The target is an acyl-CoA-binding protein homolog from Phlebotominae.

Target sequence: MSLDEKFNEAAKTAREISDKVTKEEWMEVYALYKQATEGDNYRGRPSMGDIRGKALWQAWFNLIGMDQCEAKEKYITFVEQLCQVHRTNLN

Starting antibody Fv, numbered sequentially along each chain: VH: EVKLQQSGAELARPGTSVKLSCKASGYTFTQSLIQWIKQRPGQGLEWIGAVFPIRGSTRFSQKFKGKATLTADKSSSTAYMQLSSLSSEDSAVYFCARDYYSRNRPYFFLFGYWGQGTSVTVSA VL: DIVMTQSQKFMSTSIGDRVSITCKASQNIGNNVAWYQQKPGQSPKLLIYSASNRHTGVPDRFIGSESGTDFTLTISNMQSEDLADYFCQQYTPKQSAFGAGTKLELK

Here is the predicted structure of the unmutated complex.
């Protein structure tokens, strides 16, 4: 499978396990996904009252300068790790 | 108030290296970037590159890859540029600058705040 | 790479004149253009961003405009303190490029 195919499969998996991951785990999934698909976060900061939006914006901003291919690889690896953690709890 | 304080003038011999500093204050160092600009006497401005202190990641103009090394020290809020293999072409004033911020929006590649410049003279 | 061309290196002018400094981008960059003023021995100062927006504290006589890939800084009613070098810059994400500069001189 190509890098893009692996990435798309990992994104599908992330949606399937989204209810099982912690807030901190989800912020990393989100940030890596945005870095992988859109690159660096050059967008304006969310408004002061949007606590969750600011945290997600910051998590993505913290990855500034990471290559998009590197972000895809890290995303795939991280989603796989989350699956291992949560799949062991299912047995 | 945003302030960028640059290190003092440098006199160097060809083939050596020099490391310039840019100490930032008045803002959160890791939420912006530091860019470096070269100006030879009587000439225009050349963008060298940028460092993003949050990760230490860098970007360079193609002309300056291999010539300049950019780093940032978060604990001292200081950015550094090392110039290697100096020649007479490296004799210039070097500025550091920070992005512009307006209406809650950063303009990351706009030069809103400038240091005072550091003169580097390379003499045979 | 995007090239910013300031075709005139020097412009002679007089106090009170209307002066226009031009800059041409090698490709479409939208309004991602800034203008800087630099006086001898000083750092550049931001005058205009987004092609036509004045930075805070910049006098009304400084006017930025655009037409396609052509960008203009106009100084109406030129003052003695306006004698300086002027640089255009494109700032699309990932990199930056400056024009070669235009020096305003008294006739």
């Amino acid at each position: 499978m190509s890098l893009d195919e692996k990435f798309n499969e990992a994104a599908k998996t992330a949606r399937e396990i989204s209810d099982k991951v912690t807030k901190e785990e989800w912020m990393e999934v989100y940030a890596l996904y945005k870095q992988a698909t859109e690159g660096d976060n050059y967008r304006g900061r969310p408004s002061m009252g949007d606590i969750r939006g600011k945290a997600l914006w910051q998590a993505w901003f913290n990855l500034i300068g990471m290559d998009q291919c590197e972000a895809k690889e890290k995303y795939i690896t991280f989603v796989e790790q989350l699956c291992q953690v949560h799949r062991t709890n299912l047995n | 108030e945003v302030k960028l304080q640059q290190s003092g003038a440098e006199l160097a011999r060809p083939g050596t290296s020099v490391k310039l500093s840019c100490k930032a204050s008045g803002y959160t160092f890791t939420q912006s970037l530091i860019q470096w600009i070269k100006q030879r006497p009587g000439q225009g401005l050349e963008w060298i590159g940028a460092v993003f202190p949050i990760r230490g990641s860098t970007r360079f103009s193609q002309k300056f890859k291999g010539k300049a090394t950019l780093t940032a020290d978060k604990s001292s809020s200081t950015a550094y540029m090392q110039l290697s293999s100096l020649s007479s072409e490296d004799s210039a004033v070097y500025f550091c600058a920070r992005d512009y911020y307006s209406r809650n929006r950063p303009y990351f590649f706009l030069f809103g705040y400038w240091g005072q410049g550091t003169s580097v003279t390379v003499s045979a | 790479d995007i090239v910013m061309t300031q075709s005139q290196k020097f412009m002679s002018t007089s106090i009170g004149d209307r002066v226009s400094i031009t800059c041409k981008a090698s490709q479409n960059i939208g309004n991602n253009v800034a203008w800087y003023q630099q006086k001898p021995g000083q750092s550049p100062k931001l005058l205009i961003y987004s092609a036509s927006n004045r930075h805070t504290g910049v006098p009304d006589r400084f006017i930025g405009s655009e037409s396609g890939t052509d960008f203009t800084l106009t100084i109406s009613n030129m003052q003695s303190e306006d004698l300086a070098d002027y640089f255009c810059q494109q700032y699309t994400p990932k990199q930056s490029a400056f024009g070669a500069g235009t020096k305003l001189e008294l006739k």

All structures and binding outcomes here are model predictions, not measurements.

Design 1. Neither heavy-chain L33 (CDR-H1) nor R105 (CDR-H3) steadily touches the target. What does L33->F + R105->D do?

Result: The pair is predicted to be strongly deleterious, and no reliable pose emerges. Added bulk or reversed charge could disturb the loops, but the contacts offer no explanation.

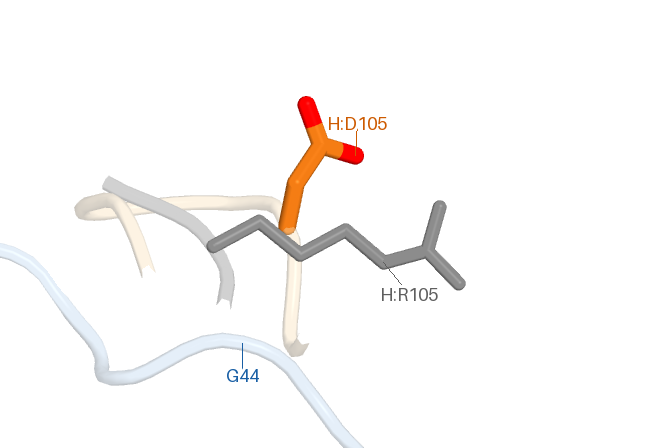
Heavy-chain R105->D near target G44, with the old side chain gray, the new one orange and target residues blue. Throughout, dashed lines are the polar contacts of just the one model drawn; the discussion ignores those that don't recur across predictions.

Design 2. Heavy-chain Q31 (CDR-H1) hydrogen-bonds to target Q58. Can Q31->D take over?

Result: It is predicted to be damaging, leaving the pose uncertain. Aspartate is shorter, charged and unable to donate a side-chain hydrogen bond, so it may partner Q58 poorly.

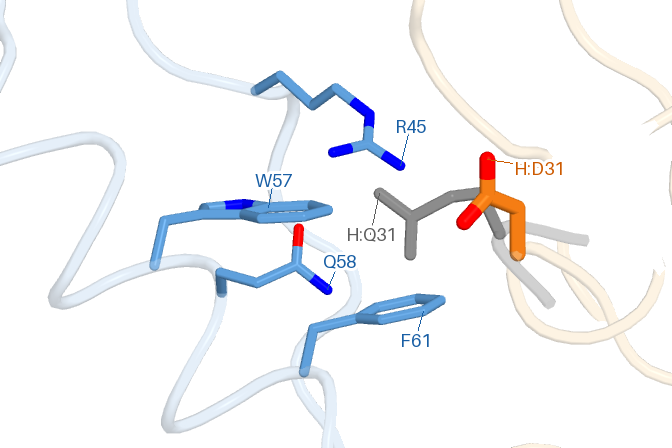
Heavy-chain Q31->D with target R45, W57, Q58 and F61.

Design 3. Heavy-chain N104 (CDR-H3) grazes target G44 and R45, while light-chain P93 (CDR-L3) rests against target Y42. How does N104->W + P93->V fare?

Result: It is far inferior by the score and has no dependable pose. Tryptophan may be too large, or losing proline may loosen the loop beside Y42.

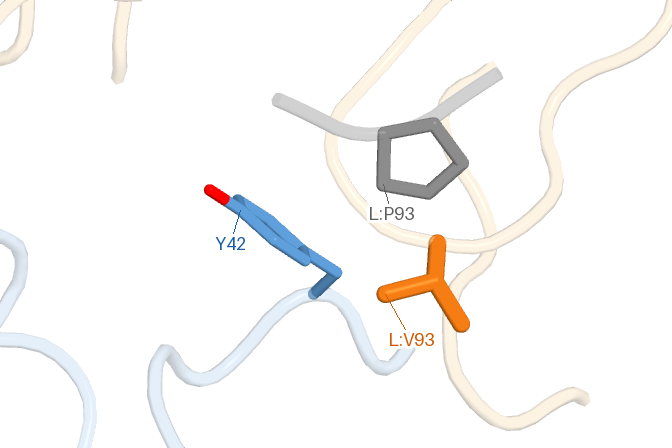
Light-chain P93->V with target Y42.

Design 4. Heavy-chain R59 (CDR-H2) forms a salt bridge with target D40. What follows from R59->I?

Result: The substitution is predicted to be neutral and is not kept. I59 makes no steady contact, but light-chain K94 now pairs with D40 and lies against Y42, which may compensate.

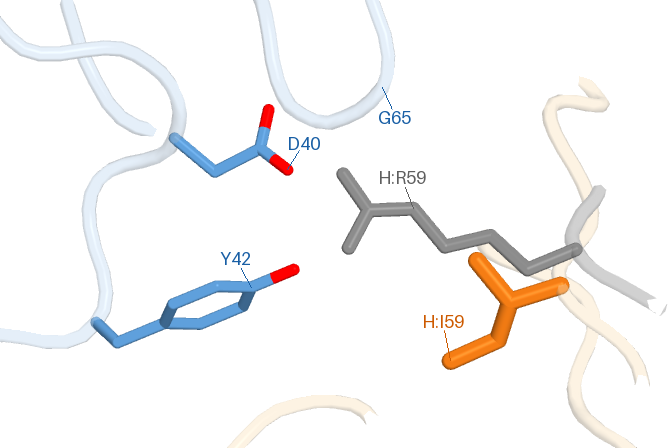
Heavy-chain R59->I with target D40, Y42 and G65.

Design 5. Heavy-chain I34 (CDR-H1) has no steady target contact, and I54 (CDR-H2) packs against target N62. What about I34->M + I54->G?

Result: The combination is predicted to be deleterious, with no settled pose. Glycine removes the side chain that met N62 and adds flexibility, a plausible cause that this pair cannot isolate.

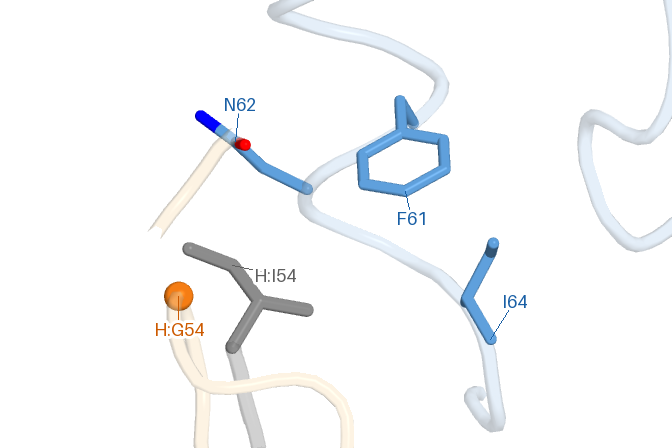
Heavy-chain I54->G with target F61, N62 and I64.

Design 6. Heavy-chain R55 (CDR-H2) lies along target N62, L63 and M66. Heavy-chain Q31 and R59 bond to Q58 and D40, and light-chain P93 meets Y42. What is the effect of heavy-chain Q31->W + R55->V + R59->Y + light-chain P93->V?

Result: The set is predicted to be severely damaging, and the model cannot place the antibody reliably. With several contacting residues replaced together, none can be singled out.

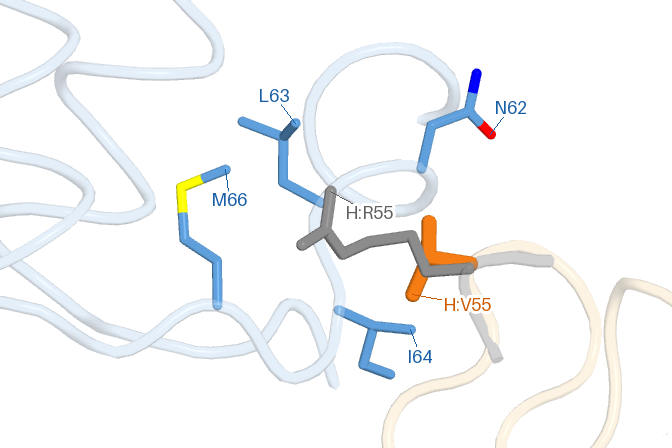
Heavy-chain R55->V, overlaid on the earlier pose, with target N62, L63, I64 and M66.

Design 7. Heavy-chain F108 (CDR-H3) packs against target Y42 and F61. How does F108->L compare?

Result: This single substitution is predicted to be strongly deleterious, and the pose becomes uncertain. Leucine is still hydrophobic, so the two target rings probably need phenylalanine's broad, flat face.

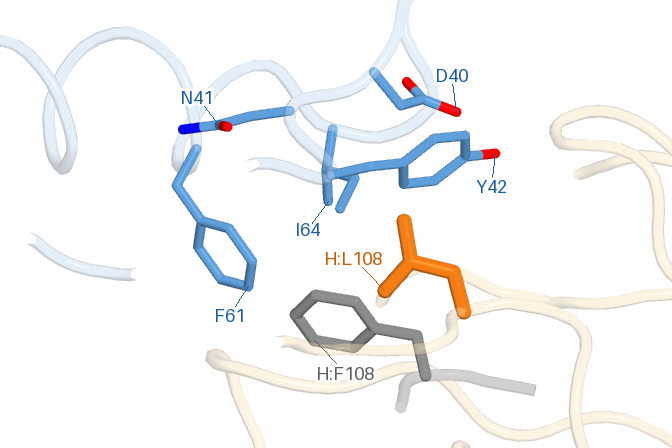
Heavy-chain F108->L with target D40, N41, Y42, F61 and I64.

Design 8. What does heavy-chain Q31->W do alone, replacing the hydrogen-bond partner of target Q58?

Result: It is inferior to the current lead by the score, without a trustworthy pose. Like aspartate, tryptophan may fail to reproduce the reach and bonding of glutamine's amide.

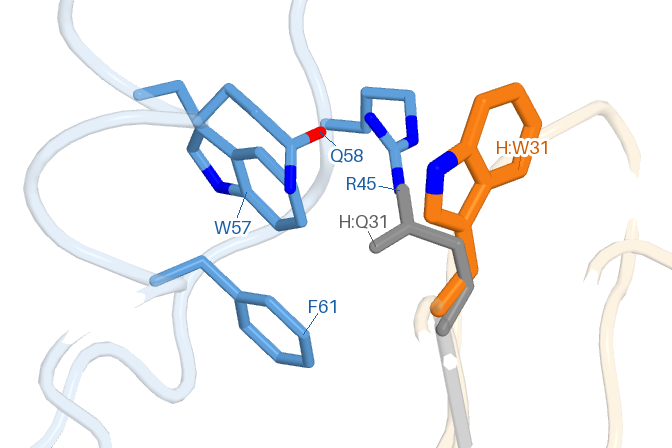
Heavy-chain Q31->W with target R45, W57, Q58 and F61.

Design 9. Heavy-chain F52 (CDR-H2) sits against target I64, and Q31 bonds to Q58. What comes of Q31->Y + F52->M?

Result: The pair is predicted to be damaging and yields no clear pose. Replacing Q31 could suffice, though flexible methionine may also cover I64 less well than a ring.

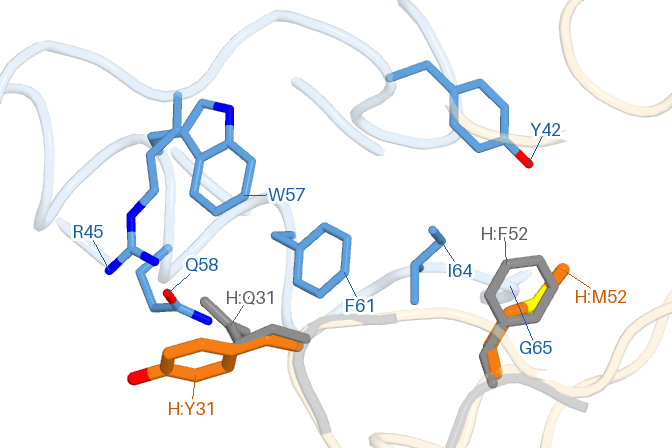
Heavy-chain Q31->Y + F52->M with target Y42, R45, W57, Q58, F61, I64 and G65.

Design 10. In CDR-H3, heavy-chain P106 brushes target R43 and G44, F108 meets Y42 and F61, and F109 meets Y42. Heavy-chain R55 covers N62, L63 and M66. How does R55->K + P106->T + F108->L + F109->W perform?

Result: It is far inferior by the score, with the pose unresolved. F108->L was very costly alone and could account for this, so little is learned about the others.

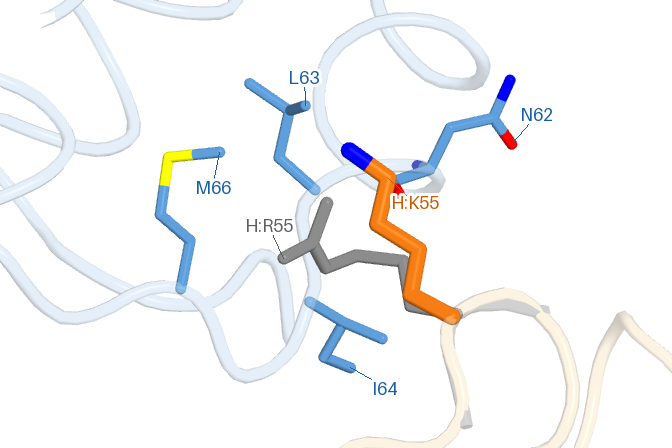
Heavy-chain R55->K, overlaid on the earlier pose, with target N62, L63, I64 and M66.

Design 11. Heavy-chain F109 presses on target Y42. What happens with only F109->W?

Result: The substitution is predicted to be deleterious, and no firm pose is found. The side chain stays aromatic, so its larger size or different shape is the likely problem.

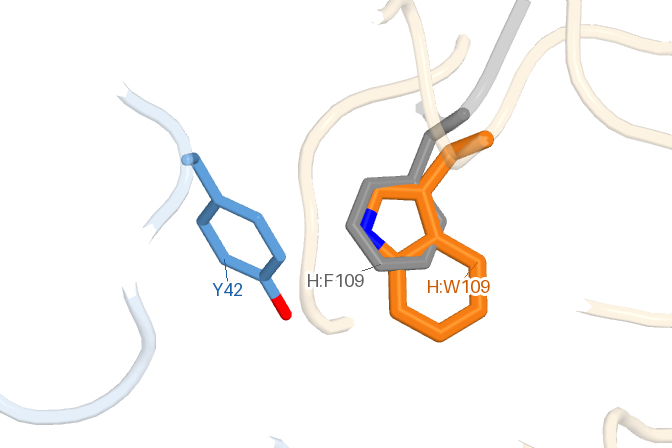
Heavy-chain F109->W with target Y42.

Design 12. Heavy-chain S57 (CDR-H2) hydrogen-bonds to the backbone of target I64 and touches G65. Heavy-chain I54 meets N62, R55 spans N62, L63 and M66, and light-chain P93 meets Y42. What about heavy-chain I54->H + R55->W + S57->L + light-chain P93->T?

Result: The set is predicted to be highly damaging and gives no reliable pose. Leucine lacks serine's hydroxyl, and the added bulk may crowd the target loop, though individual effects are unknown.

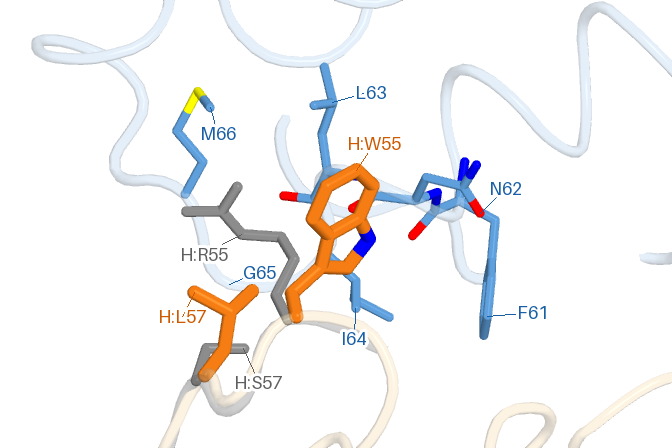
Heavy-chain R55->W + S57->L, overlaid on the earlier pose, with target F61, N62, L63, I64, G65 and M66.

Design 13. Heavy-chain I54 touches target N62 and P106 skims R43 and G44, while heavy-chain I34 and light-chain Q95 (CDR-L3) make no steady contact. What does heavy-chain I34->M + I54->L + P106->I + light-chain Q95->L do?

Result: It is predicted to be beneficial and becomes the current lead, with all four substitutions carried forward. L54 retains N62, I106 lightly touches W57 and F61, and heavy-chain F52 gains F61 and N62. M34 and L95 still make no steady contact. Better nonpolar packing around F61 may explain the gain, but no single substitution can be credited.

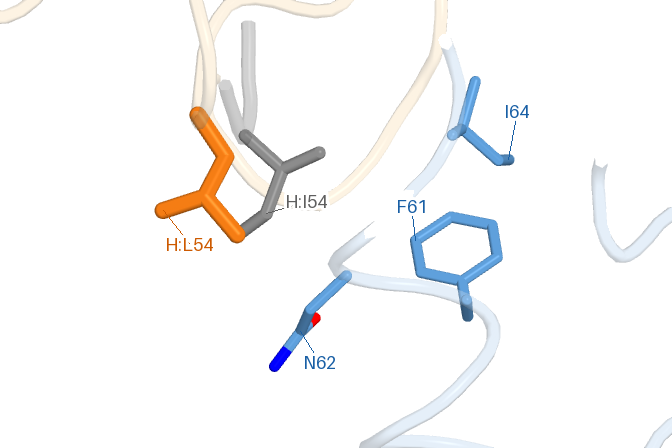
Heavy-chain I54->L with target F61, N62 and I64.

Design 14. In the current lead, heavy-chain R55 contacts target N62, L63 and M66, and R59 pairs with D40 and touches G65. How does R55->V + R59->Y fare?

Result: The pair is predicted to be strongly deleterious, with no dependable pose. Since R59->I was tolerated, suspicion falls on valine's short reach, although tyrosine could also crowd position 59.

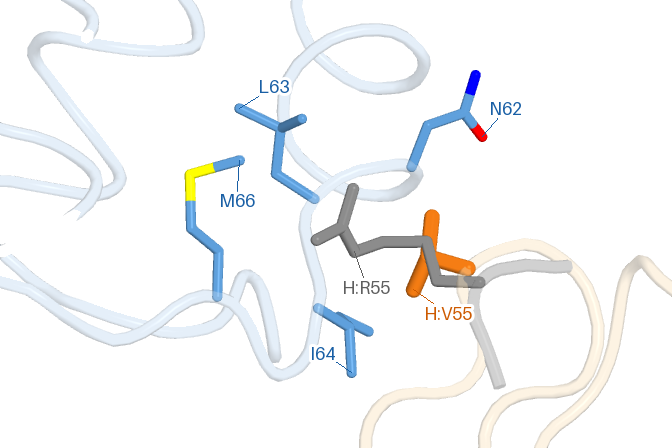
Heavy-chain R55->V, overlaid on the earlier pose, with target N62, L63, I64 and M66.

Design 15. Heavy-chain R103 (CDR-H3) makes no steady target contact. What follows from R103->G?

Result: It is predicted to be advantageous and joins the current lead. G103 makes no steady contact either, but neighboring N104 now packs against target R45. Glycine may let the loop settle closer, or removing a positive charge may ease the approach to R45.

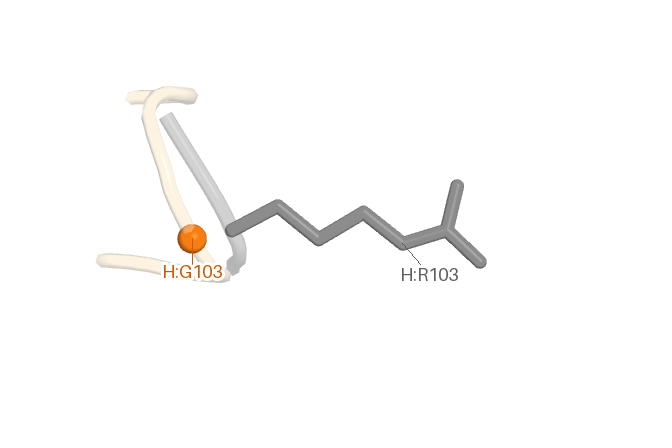
Heavy-chain R103->G, with no target residue close enough to be drawn.

Design 16. Heavy-chain R59 bridges to target D40 and touches G65, while light-chain K94 (CDR-L3) has no steady contact. What is the effect of R59->S + K94->G?

Result: The pair is superior by the score, and both substitutions enter the current lead. S59 has no steady contact, and G94 just brushes Y42. The salt bridge appears dispensable. Trimming two long, charged side chains may relieve crowding, but the contacts do not explain the gain.

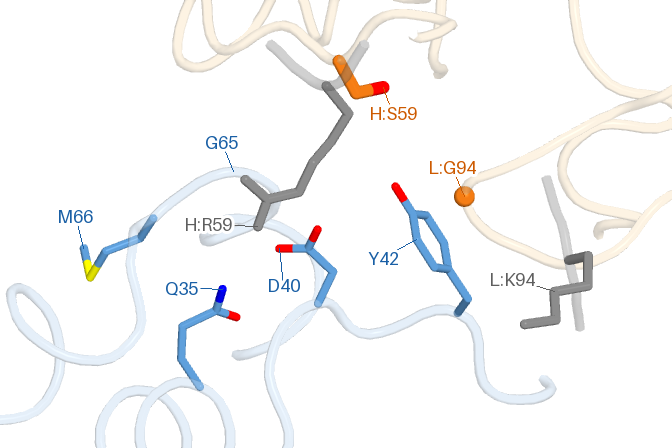
Heavy-chain R59->S + light-chain K94->G with target Q35, D40, Y42, G65 and M66.

Design 17. Heavy-chain L33 now grazes target Y42 and I64, and R105 still has no steady contact. What does L33->F + R105->D do in this setting?

Result: The pair is predicted to be deleterious and is not kept. F33 packs against Y42 and I64, D105 makes no steady contact, and heavy-chain F109 loses Y42. The new ring may displace an existing one, though the charge reversal could also contribute.

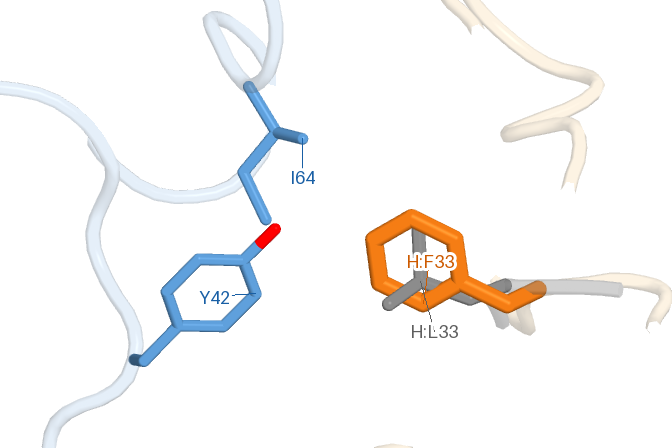
Heavy-chain L33->F with target Y42 and I64.

The best overall is design 16: VH: EVKLQQSGAELARPGTSVKLSCKASGYTFTQSLMQWIKQRPGQGLEWIGAVFPLRGSTSFSQKFKGKATLTADKSSSTAYMQLSSLSSEDSAVYFCARDYYSGNRIYFFLFGYWGQGTSVTVSA VL: DIVMTQSQKFMSTSIGDRVSITCKASQNIGNNVAWYQQKPGQSPKLLIYSASNRHTGVPDRFIGSESGTDFTLTISNMQSEDLADYFCQQYTPGLSAFGAGTKLELK

It carries heavy-chain I34->M + I54->L + R59->S + R103->G + P106->I and light-chain K94->G + Q95->L. It is predicted to be far superior to the start, with moderate confidence in the modelled interface.

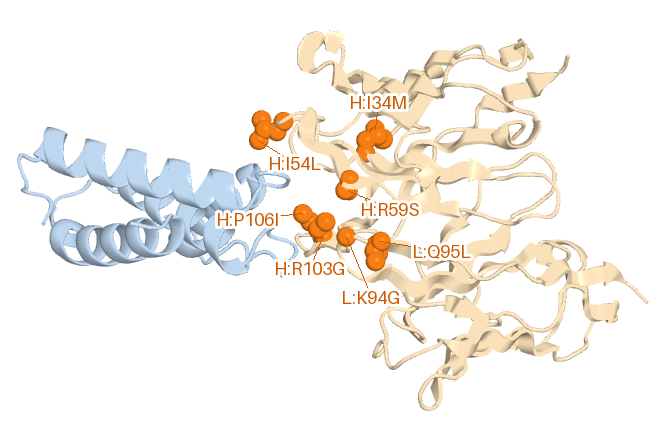
The final complex, with the target pale blue, the binder pale orange and side chains that differ from the start as orange spheres.

For this target, the predictions favor phenylalanines at heavy-chain 52, 108 and 109, which together cover target Y42, F61, N62 and I64, with light-chain P93 also against Y42. Along target N62 to M66, they favor an aliphatic residue at heavy-chain 54, the long R55, and the small S57 bonding to the backbone. In CDR-H3, they favor glycine at 103, nonpolar I106 against target R45 and W57, and polar N104, which hydrogen-bonds to R45 and the P46 backbone and touches M48.

Small residues at heavy-chain 59 and light-chain 94 are favored together over a salt bridge to D40. The predictions argue against shrinking F108, enlarging F109, shortening R55 alongside a bulky residue at 59, or combining F33 with D105. They also disfavor replacing heavy-chain Q31, although its bond to Q58 is not among the final design's steady contacts.